# Mutating a minibinder against a Methanopyri DUF424 family protein

The starting design was a 67-residue minibinder with three strands and two helices, set edge-on against a strand of its target, a DUF424 family protein from Methanopyri.

Target sequence: MGRVYVNVFGTEDTVVVALCDEDLPGRVLKHGDLEVEVEPRFYVGENVTEDEALRELERVIEEYRHEKTVAVNALGENACRVVIRAGLAEHDDLGDIAGVPHVQVYLLPRE

Starting binder: MEFEVGGLRFRAEKKGDRIIIEVEAASSEPKDLALFQALVNGMPSKNKEAEEEAKEILKEILETAAQ

Modelled complex:
């Protein structure tokens, strides 16, 4: 399993978990005529193993699931695998940006 | 379900209490590029109008998909 960055930050109504393979921040991904820079300020946090990222993602969900939207944004093969292992998405749910797997999952607050 | 807004295509699907969103680009216009980046990266855009529009689009997608 490769390493990923995990960045957790909040807004008034949302907590964001940004996940990104360690080699992606700062790259420019060209998807057709579009160029997407992988923004370090959004994705770069702690560099961890996939197992550690999964535990952090599960902790955030458990802590905030009943009061905030939990927004998960994963870019890269390893990062998306964490989201799948957490049970939030299936392989067929993944999109891609210039061949790099990408997924966004929004967990609405539970009552 | 699929949506088109401002030359961008969105795919949103509700699976239980989760909403999965993918944004696809449909044009190379500079406004559409800024909107695409804001929706994918959460990155601030030089085009403030596109950034605010991205927030409104996301809110509408989430509300519609949550039905």
């Amino acid at each position: 399993m490769g390493r990923v960055y995990v960045n957790v930050f909040g807004t008034e109504d949302t907590v964001v978990v940004a996940l990104c393979d360690e080699d992606l921040p700062g790259r420019v991904l060209k998807h057709g005529d579009l160029e997407v820079e992988v923004e370090p300020r959004f994705y770069v946090g702690e560099n961890v193993t996939e197992d550690e990222a999964l535990r952090e993602l599960e902790r955030v969900i458990e802590e905030y699931r009943h009061e905030k939207t939990v927004a998960v944004n994963a870019l890269g093969e390893n990062a998306c695998r964490v989201v799948i292992r957490a049970g939030l998405a299936e392989h067929d749910d993944l999109g891609d940006i210039a061949g790099v797997p990408h997924v966004q999952v929004y967990l609405l607050p539970r009552e | 379900m699929e949506f088109e807004v401002g030359g961008l295509r969105f795919r949103a699907e509700k699976k239980g209490d989760r909403i999965i969103i993918e944004v696809e680009a449909a044009s190379s216009e500079p406004k559409d590029l800024a909107l695409f980046q804001a929706l994918v990266n959460g990155m601030p855009s030089k085009n403030k109008e596109a950034e605010e529009e991205a927030k409104e689009i996301l809110k509408e997608i989430l509300e519609t998909a949550a039905q």

Binder strand 3 formed the seam, with the backbones of I19 and I21 hydrogen-bonded to target Y106 and Q104. R18 and I20 covered a largely nonpolar patch around target L88, A89 and V105. Helix 1 laid L33 and F36 against target L34, while L58 and L62 of helix 2 met target Y106. Salt bridges joined K15 to target D93 and D17 to target R65 and R110.

Every structure, gain, loss and tie here was computed, not measured. Residues belong to the binder unless marked as the target's.

## I21V and L62M

The I21V/L62M mutant was predicted to bind on par with the start, which remained the current lead. V21 kept the backbone bond to target Q104, and both new side chains still touched target Y106. These conservative hydrophobic swaps apparently preserved the fit.

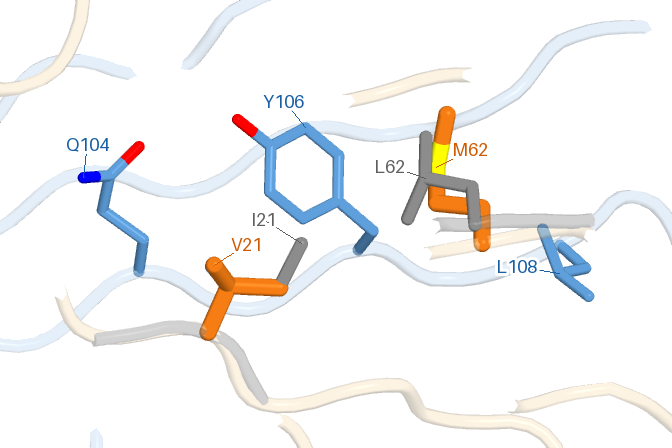
I21V and L62M beside target Q104, Y106 and L108, with old side chains gray, new ones orange and target residues blue. In every panel, a dashed line is a polar contact in that particular model; the text counts only contacts that most of the models share.

## I21V and L33Q

According to the model, I21V with L33Q likely enhanced binding. V21 made the same contacts as isoleucine. Q33 stayed against target L34, trading contact with target E35 for a hydrogen bond to the target D33 backbone, which a leucine side chain cannot make. The earlier tie with I21V hinted that glutamine helped, though it was never tried alone. Both mutations went into the current lead.

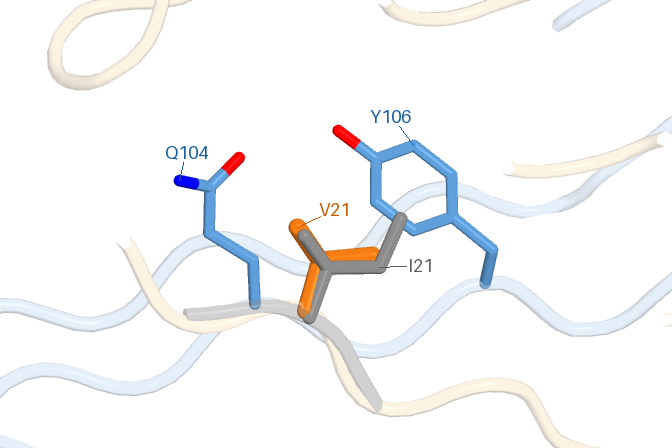
I21V beside target Q104 and Y106.

## I19F and A26I

I19F with A26I was a probable impairment in the model. F19 kept its backbone pairing and its contact with target L108, but I26 lost alanine's contact with target L34, which A25 took up. A branched side chain may have fitted poorly there, though phenylalanine could also have contributed.

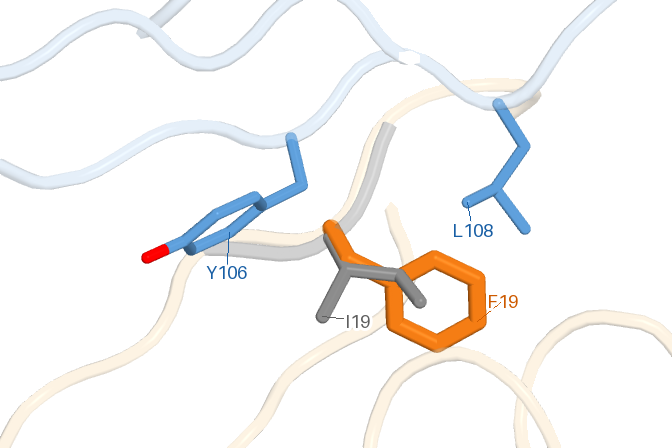
I19F beside target Y106 and L108.

## V21L and Q37R

The V21L/Q37R mutant was expected to bind about as well as the current lead and was not kept. L21 reproduced valine's contacts. R37 gave up glutamine's contacts with target V36 and E37 and bonded to the target E35 backbone instead, perhaps an even trade.

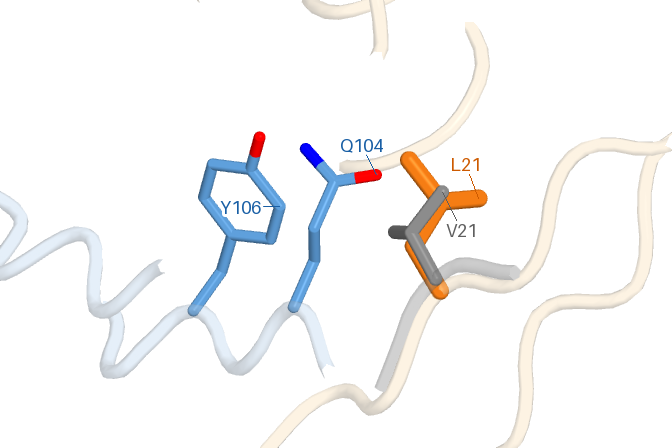
V21L beside target Q104 and Y106.

## V21Y, M43G and P44E

From what the model said, V21Y, M43G and P44E together likely enhanced binding by a wide margin. Y21 retained the strand pairing and now rested against target Q104 as well as Y106, plausibly because a ring covers more surface. In the loop, E44 took over M43's contacts with target F9 and F42. Adding glycine and removing proline may have freed the loop to lay glutamate's methylenes on those rings.

Elsewhere, R11 bonded to the target D93 backbone, E22 settled against target H102, and F36 reached target H31. No single mutation could be credited, and all three joined the current lead.

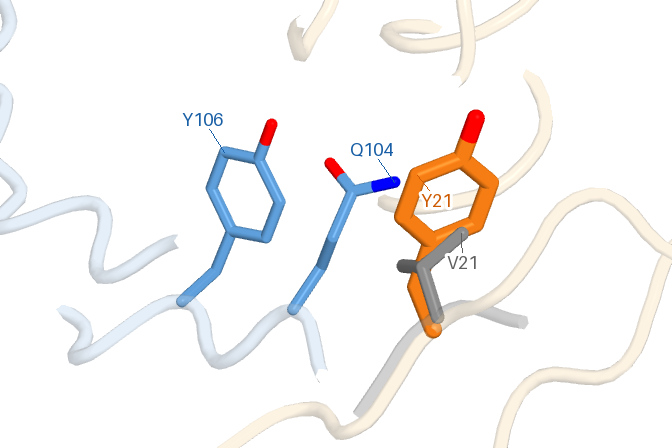
V21Y beside target Q104 and Y106.

## E2N, D32A and E56R

The prediction for E2N, D32A and E56R was a large impairment. None of the original residues had steadily touched the target, and of the new ones only A32 grazed it, at target L34. E24 lost a backbone hydrogen bond with target H31 and A26 left target L34, but contacts at the mutated sites did not explain the drop.

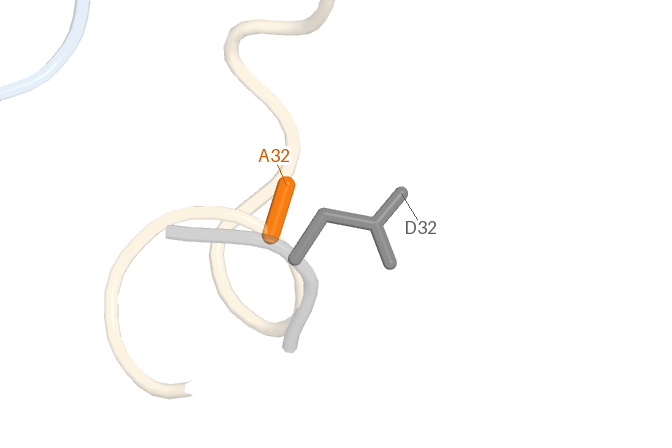
D32A, with no target residue near enough to be drawn.

## I20L, A26L and L39R

The I20L/A26L/L39R mutant was predicted to bind far more weakly than the current lead. On strand 3, L20 lost target A89 and L26 lost target L34. R39 added a hydrogen bond to target Y106, while D17's backbone separated from target L108. Shape along this strand seemed to matter beyond hydrophobicity alone.

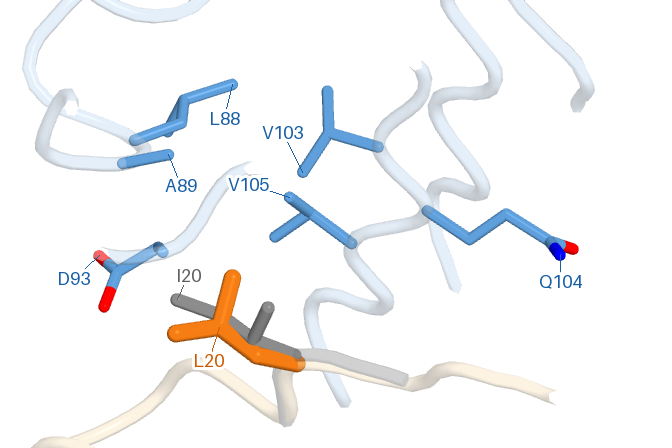
I20L among target L88, A89, D93 and V105.

## Y21V and S28K

By the model's estimate, Y21V with S28K likely diminished binding. Valine kept the backbone bond but no longer lay against target Q104, and neighbouring E22 lost target H102. Loop position 28 had no lasting contact before or after, making the missing ring the likelier, though unproven, cause.

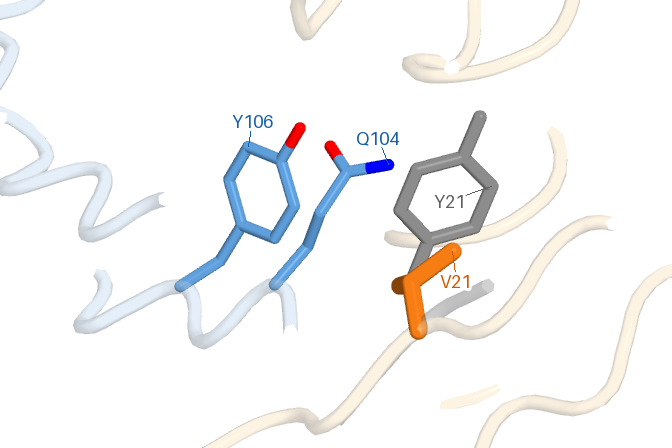
Y21V beside target Q104 and Y106.

## R18L and I20S

R18L with I20S was computed as a probable large impairment. L18 still touched target L88 and L107, but lost target V105 and arginine's hydrogen bond to the target L88 backbone. Where I20 had covered target A89, D93 and V105, serine only brushed target Q104 and V105. The shorter side chains presumably left this patch poorly buried.

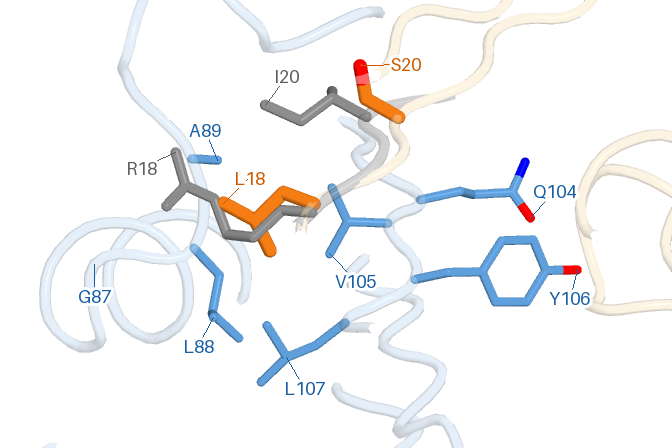
R18L and I20S near target L88, A89, V105 and L107.

## D17L and E22R

The D17L/E22R mutant was expected to bind more weakly than the current lead. L17 kept the backbone bond to target L108 but, being uncharged, lost the salt bridges to target R65 and R110. R22 left target H102 for the target stretch from D92 to G95. Its new hydrogen bonds apparently did not make up for the losses.

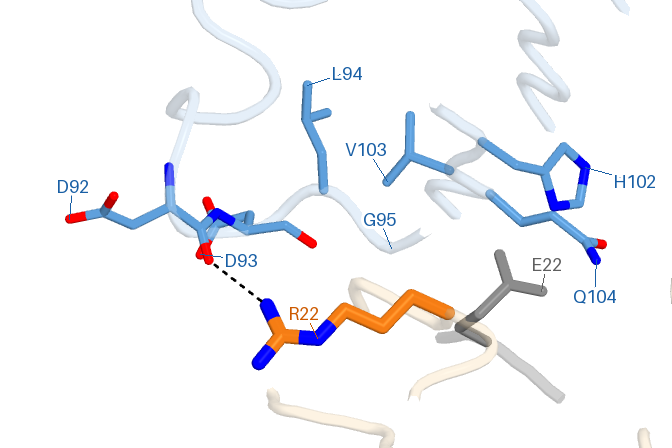
E22R near target D92, D93, G95 and H102.

## I20V, E24H and S45Q

The model indicated that I20V, E24H and S45Q likely diminished binding sharply. V20, a carbon shorter than isoleucine, no longer reached target A89. H24 lost the backbone hydrogen bond with target H31, and position 45 merely shifted a glancing contact from target R41 to target E39. The strand 3 losses seemed the more plausible explanation.

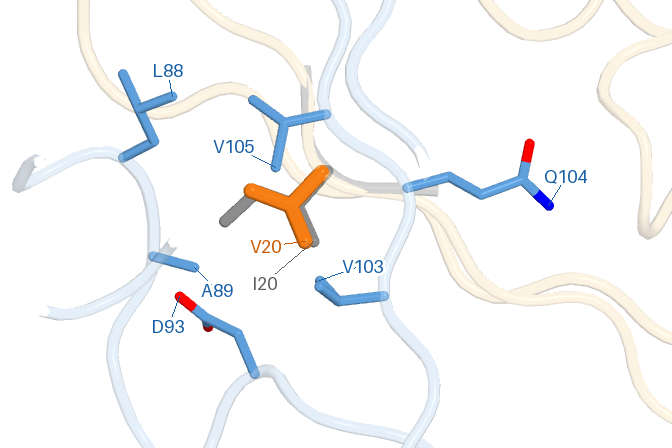
I20V among target L88, A89, D93 and V105.

## R11L, K15S and N41E

R11L, K15S and N41E came out as a large predicted impairment. On strand 2, L11 and S15 gave up the hydrogen bond and salt bridge to target D93. On helix 1, E41 gained contact with target Y43 but put a negative charge beside target E39. Lost attraction and added repulsion could both have hurt.

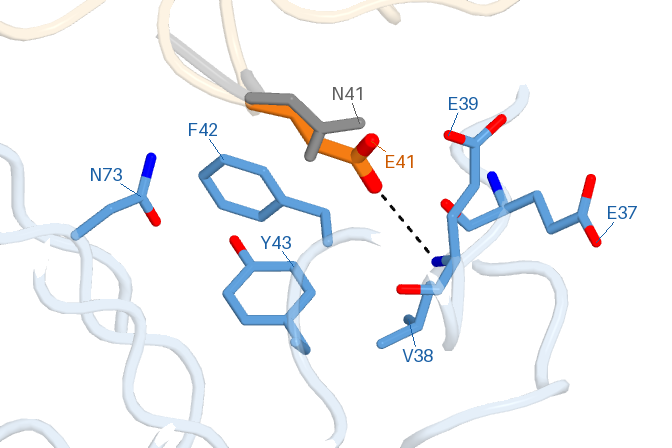
N41E near target E37, E39, F42 and Y43.

## Y21V and E22Y

The Y21V/E22Y mutant was modelled as a weaker binder than the current lead. V21 again covered less of target Q104, and Y22 left target H102 for target D93. Adjacent side chains on a strand point to opposite faces, so the new ring probably could not replace the old one.

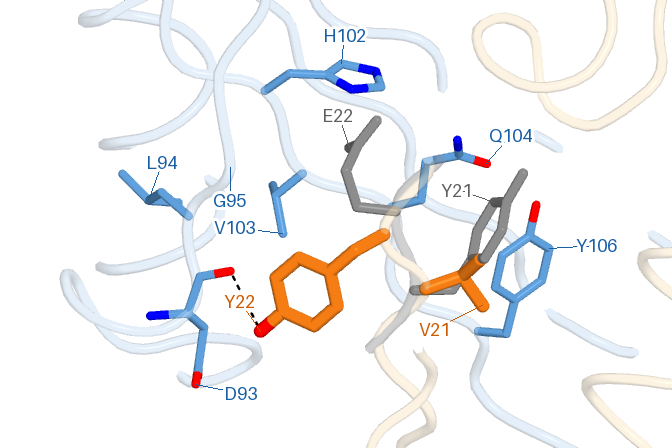
E22Y and Y21V near target D93, H102, Q104 and Y106.

## I19M, S45Y and K46L

Going by the model, I19M, S45Y and K46L likely weakened binding greatly. M19 preserved the strand pairing. Loop positions 45 and 46 had only skimmed target R41; now Y45 reached target F9, V16 and Y106, and L46 lay on target R41 and F42. However, E24, A26 and Q37 lost contacts with target H31, L34 and E37, respectively. Seating the bulkier loop may have disturbed the rest of the interface.

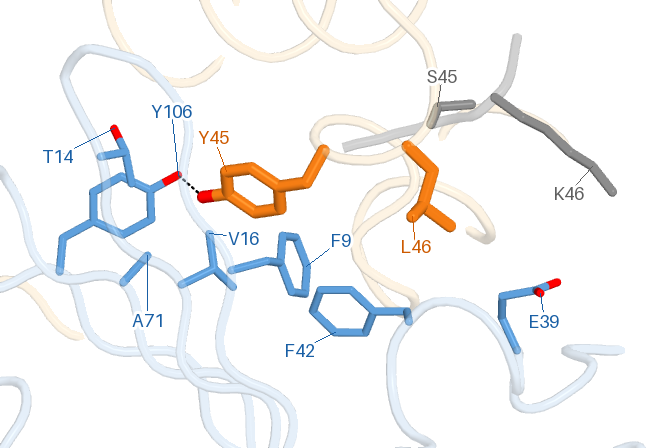
S45Y and K46L near target F9, V16, F42 and Y106, with the old binder overlaid on the new pose.

## K15E, A26R and E44D

For K15E, A26R and E44D, the computed verdict was a severe impairment. E15 replaced the salt bridge to target D93 with a like-charge pairing, and R26 lost target L34. The shorter D44 gained a salt bridge to target R41 and kept target F42, but missed target F9. Any of the three could have contributed.

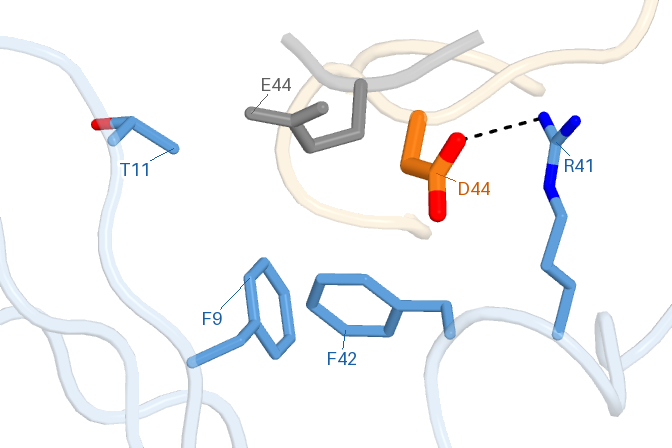
E44D near target F9, T11, R41 and F42.

## E22Q, A26R and E44D

The E22Q/A26R/E44D mutant was predicted to bind much more weakly than the current lead. Q22 moved from target H102 to target D93 and G95, while neither R26 nor D44 held a lasting contact. K15 was intact this time, which cast suspicion on the shared A26R/E44D pair without clearing E22Q.

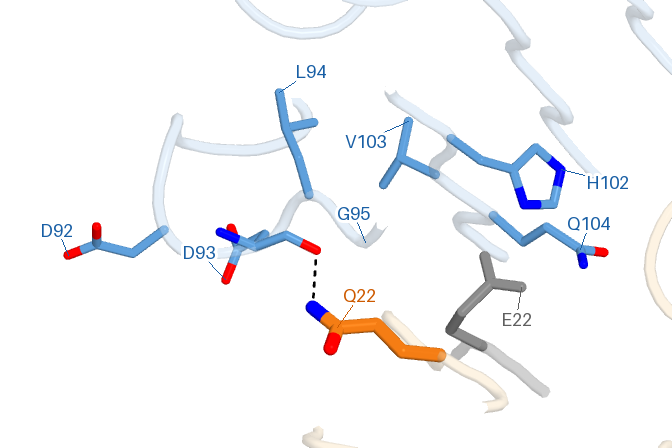
E22Q near target D93, G95 and H102.

## I19V, Q37M and L39M

According to the model, I19V, Q37M and L39M likely reduced binding greatly. V19 and M39 kept their backbone bonds. M37 touched target V36, E37 and E39 but lacked the amide that had bonded to the target E37 backbone. That loss, along with lost hydrogen bonds at R11 and E24, may have mattered, though the local changes looked small for such a drop.

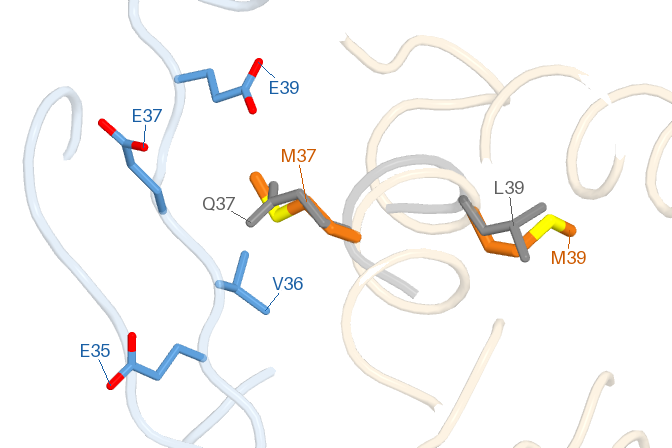
Q37M and L39M near target E35, V36, E37 and E39.

## I20R and L58V

I20R with L58V was a probable large impairment in the model. R20 formed a salt bridge with target D93 but abandoned target A89 and V105, and Y21 lost its backbone pairing with target Q104. V58 still touched target Y106. The added charge pair seemed a poor exchange for nonpolar burial and an intact seam.

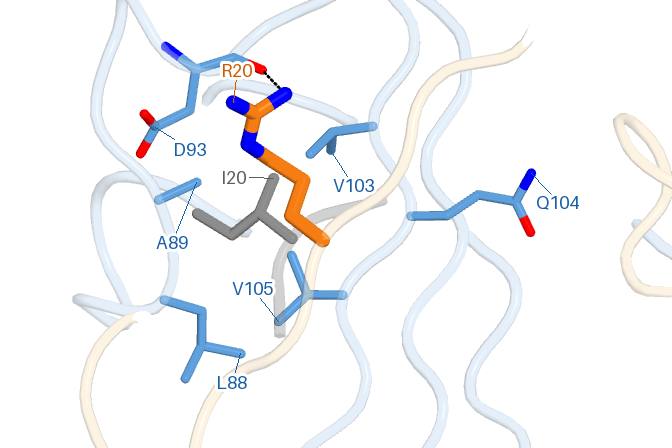
I20R among target A89, D93, Q104 and V105.

## G42S, E44N and L62F

The G42S/E44N/L62F mutant was expected to bind far more weakly than the current lead. S42 turned glycine's faint contacts into hydrogen bonds with target N73 and Q104, and F62 stayed on target Y106. N44 kept target F42 but lost target F9, and E24 lost its bond with target H31. The loop may have needed glycine's flexibility or glutamate's reach.

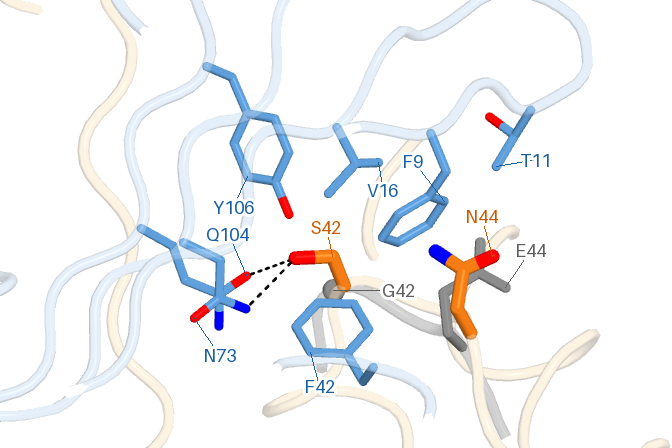
E44N and G42S near target F9, F42, N73 and Q104.

## The best design and what the target favored

The best design carried I21Y, L33Q, M43G and P44E. It was predicted to bind far better than the start, with a confidently modelled interface.

Final binder: MEFEVGGLRFRAEKKGDRIIYEVEAASSEPKDQALFQALVNGGESKNKEAEEEAKEILKEILETAAQ

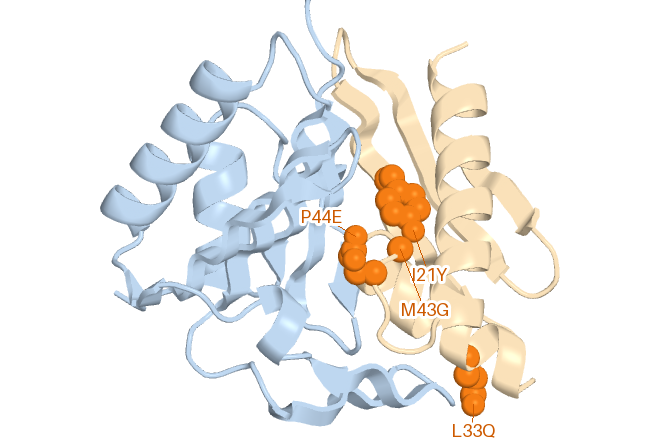
The final complex, with the target pale blue, the binder pale orange and side chains that differ from the start as orange spheres.

Mutations always came in groups, so preferences at single positions remained inferences. The predictions favored a strand paired through positions 19 and 21 with target Y106 and Q104, carrying tyrosine at 21 and backed by L58 and L62. On the other face, they favored arginine at 18 and isoleucine at 20 over the nonpolar patch. Every replacement at 20 lost target A89.

Around that seam, the predictions favored basic residues at 11 and 15 for target D93, an acid at 17 for target R65 and R110, and glutamate at 22 for target H102. Along target residues 31 to 39, the best model used a small A26, nonpolar F36 and V40, and amides at 33, 37 and 41. Its loop combined glycines at 42 and 43 with a glutamate at 44 long enough to reach target F9 and F42.

The predictions disfavored designs with bulk at 26, shorter side chains at 44, or new acids facing target D93 or E39. Extra hydrogen bonds and salt bridges did not rescue mutants that loosened strand 3, whose contacts with target H31 and H102 were repeatedly lost in designs predicted to bind more weakly.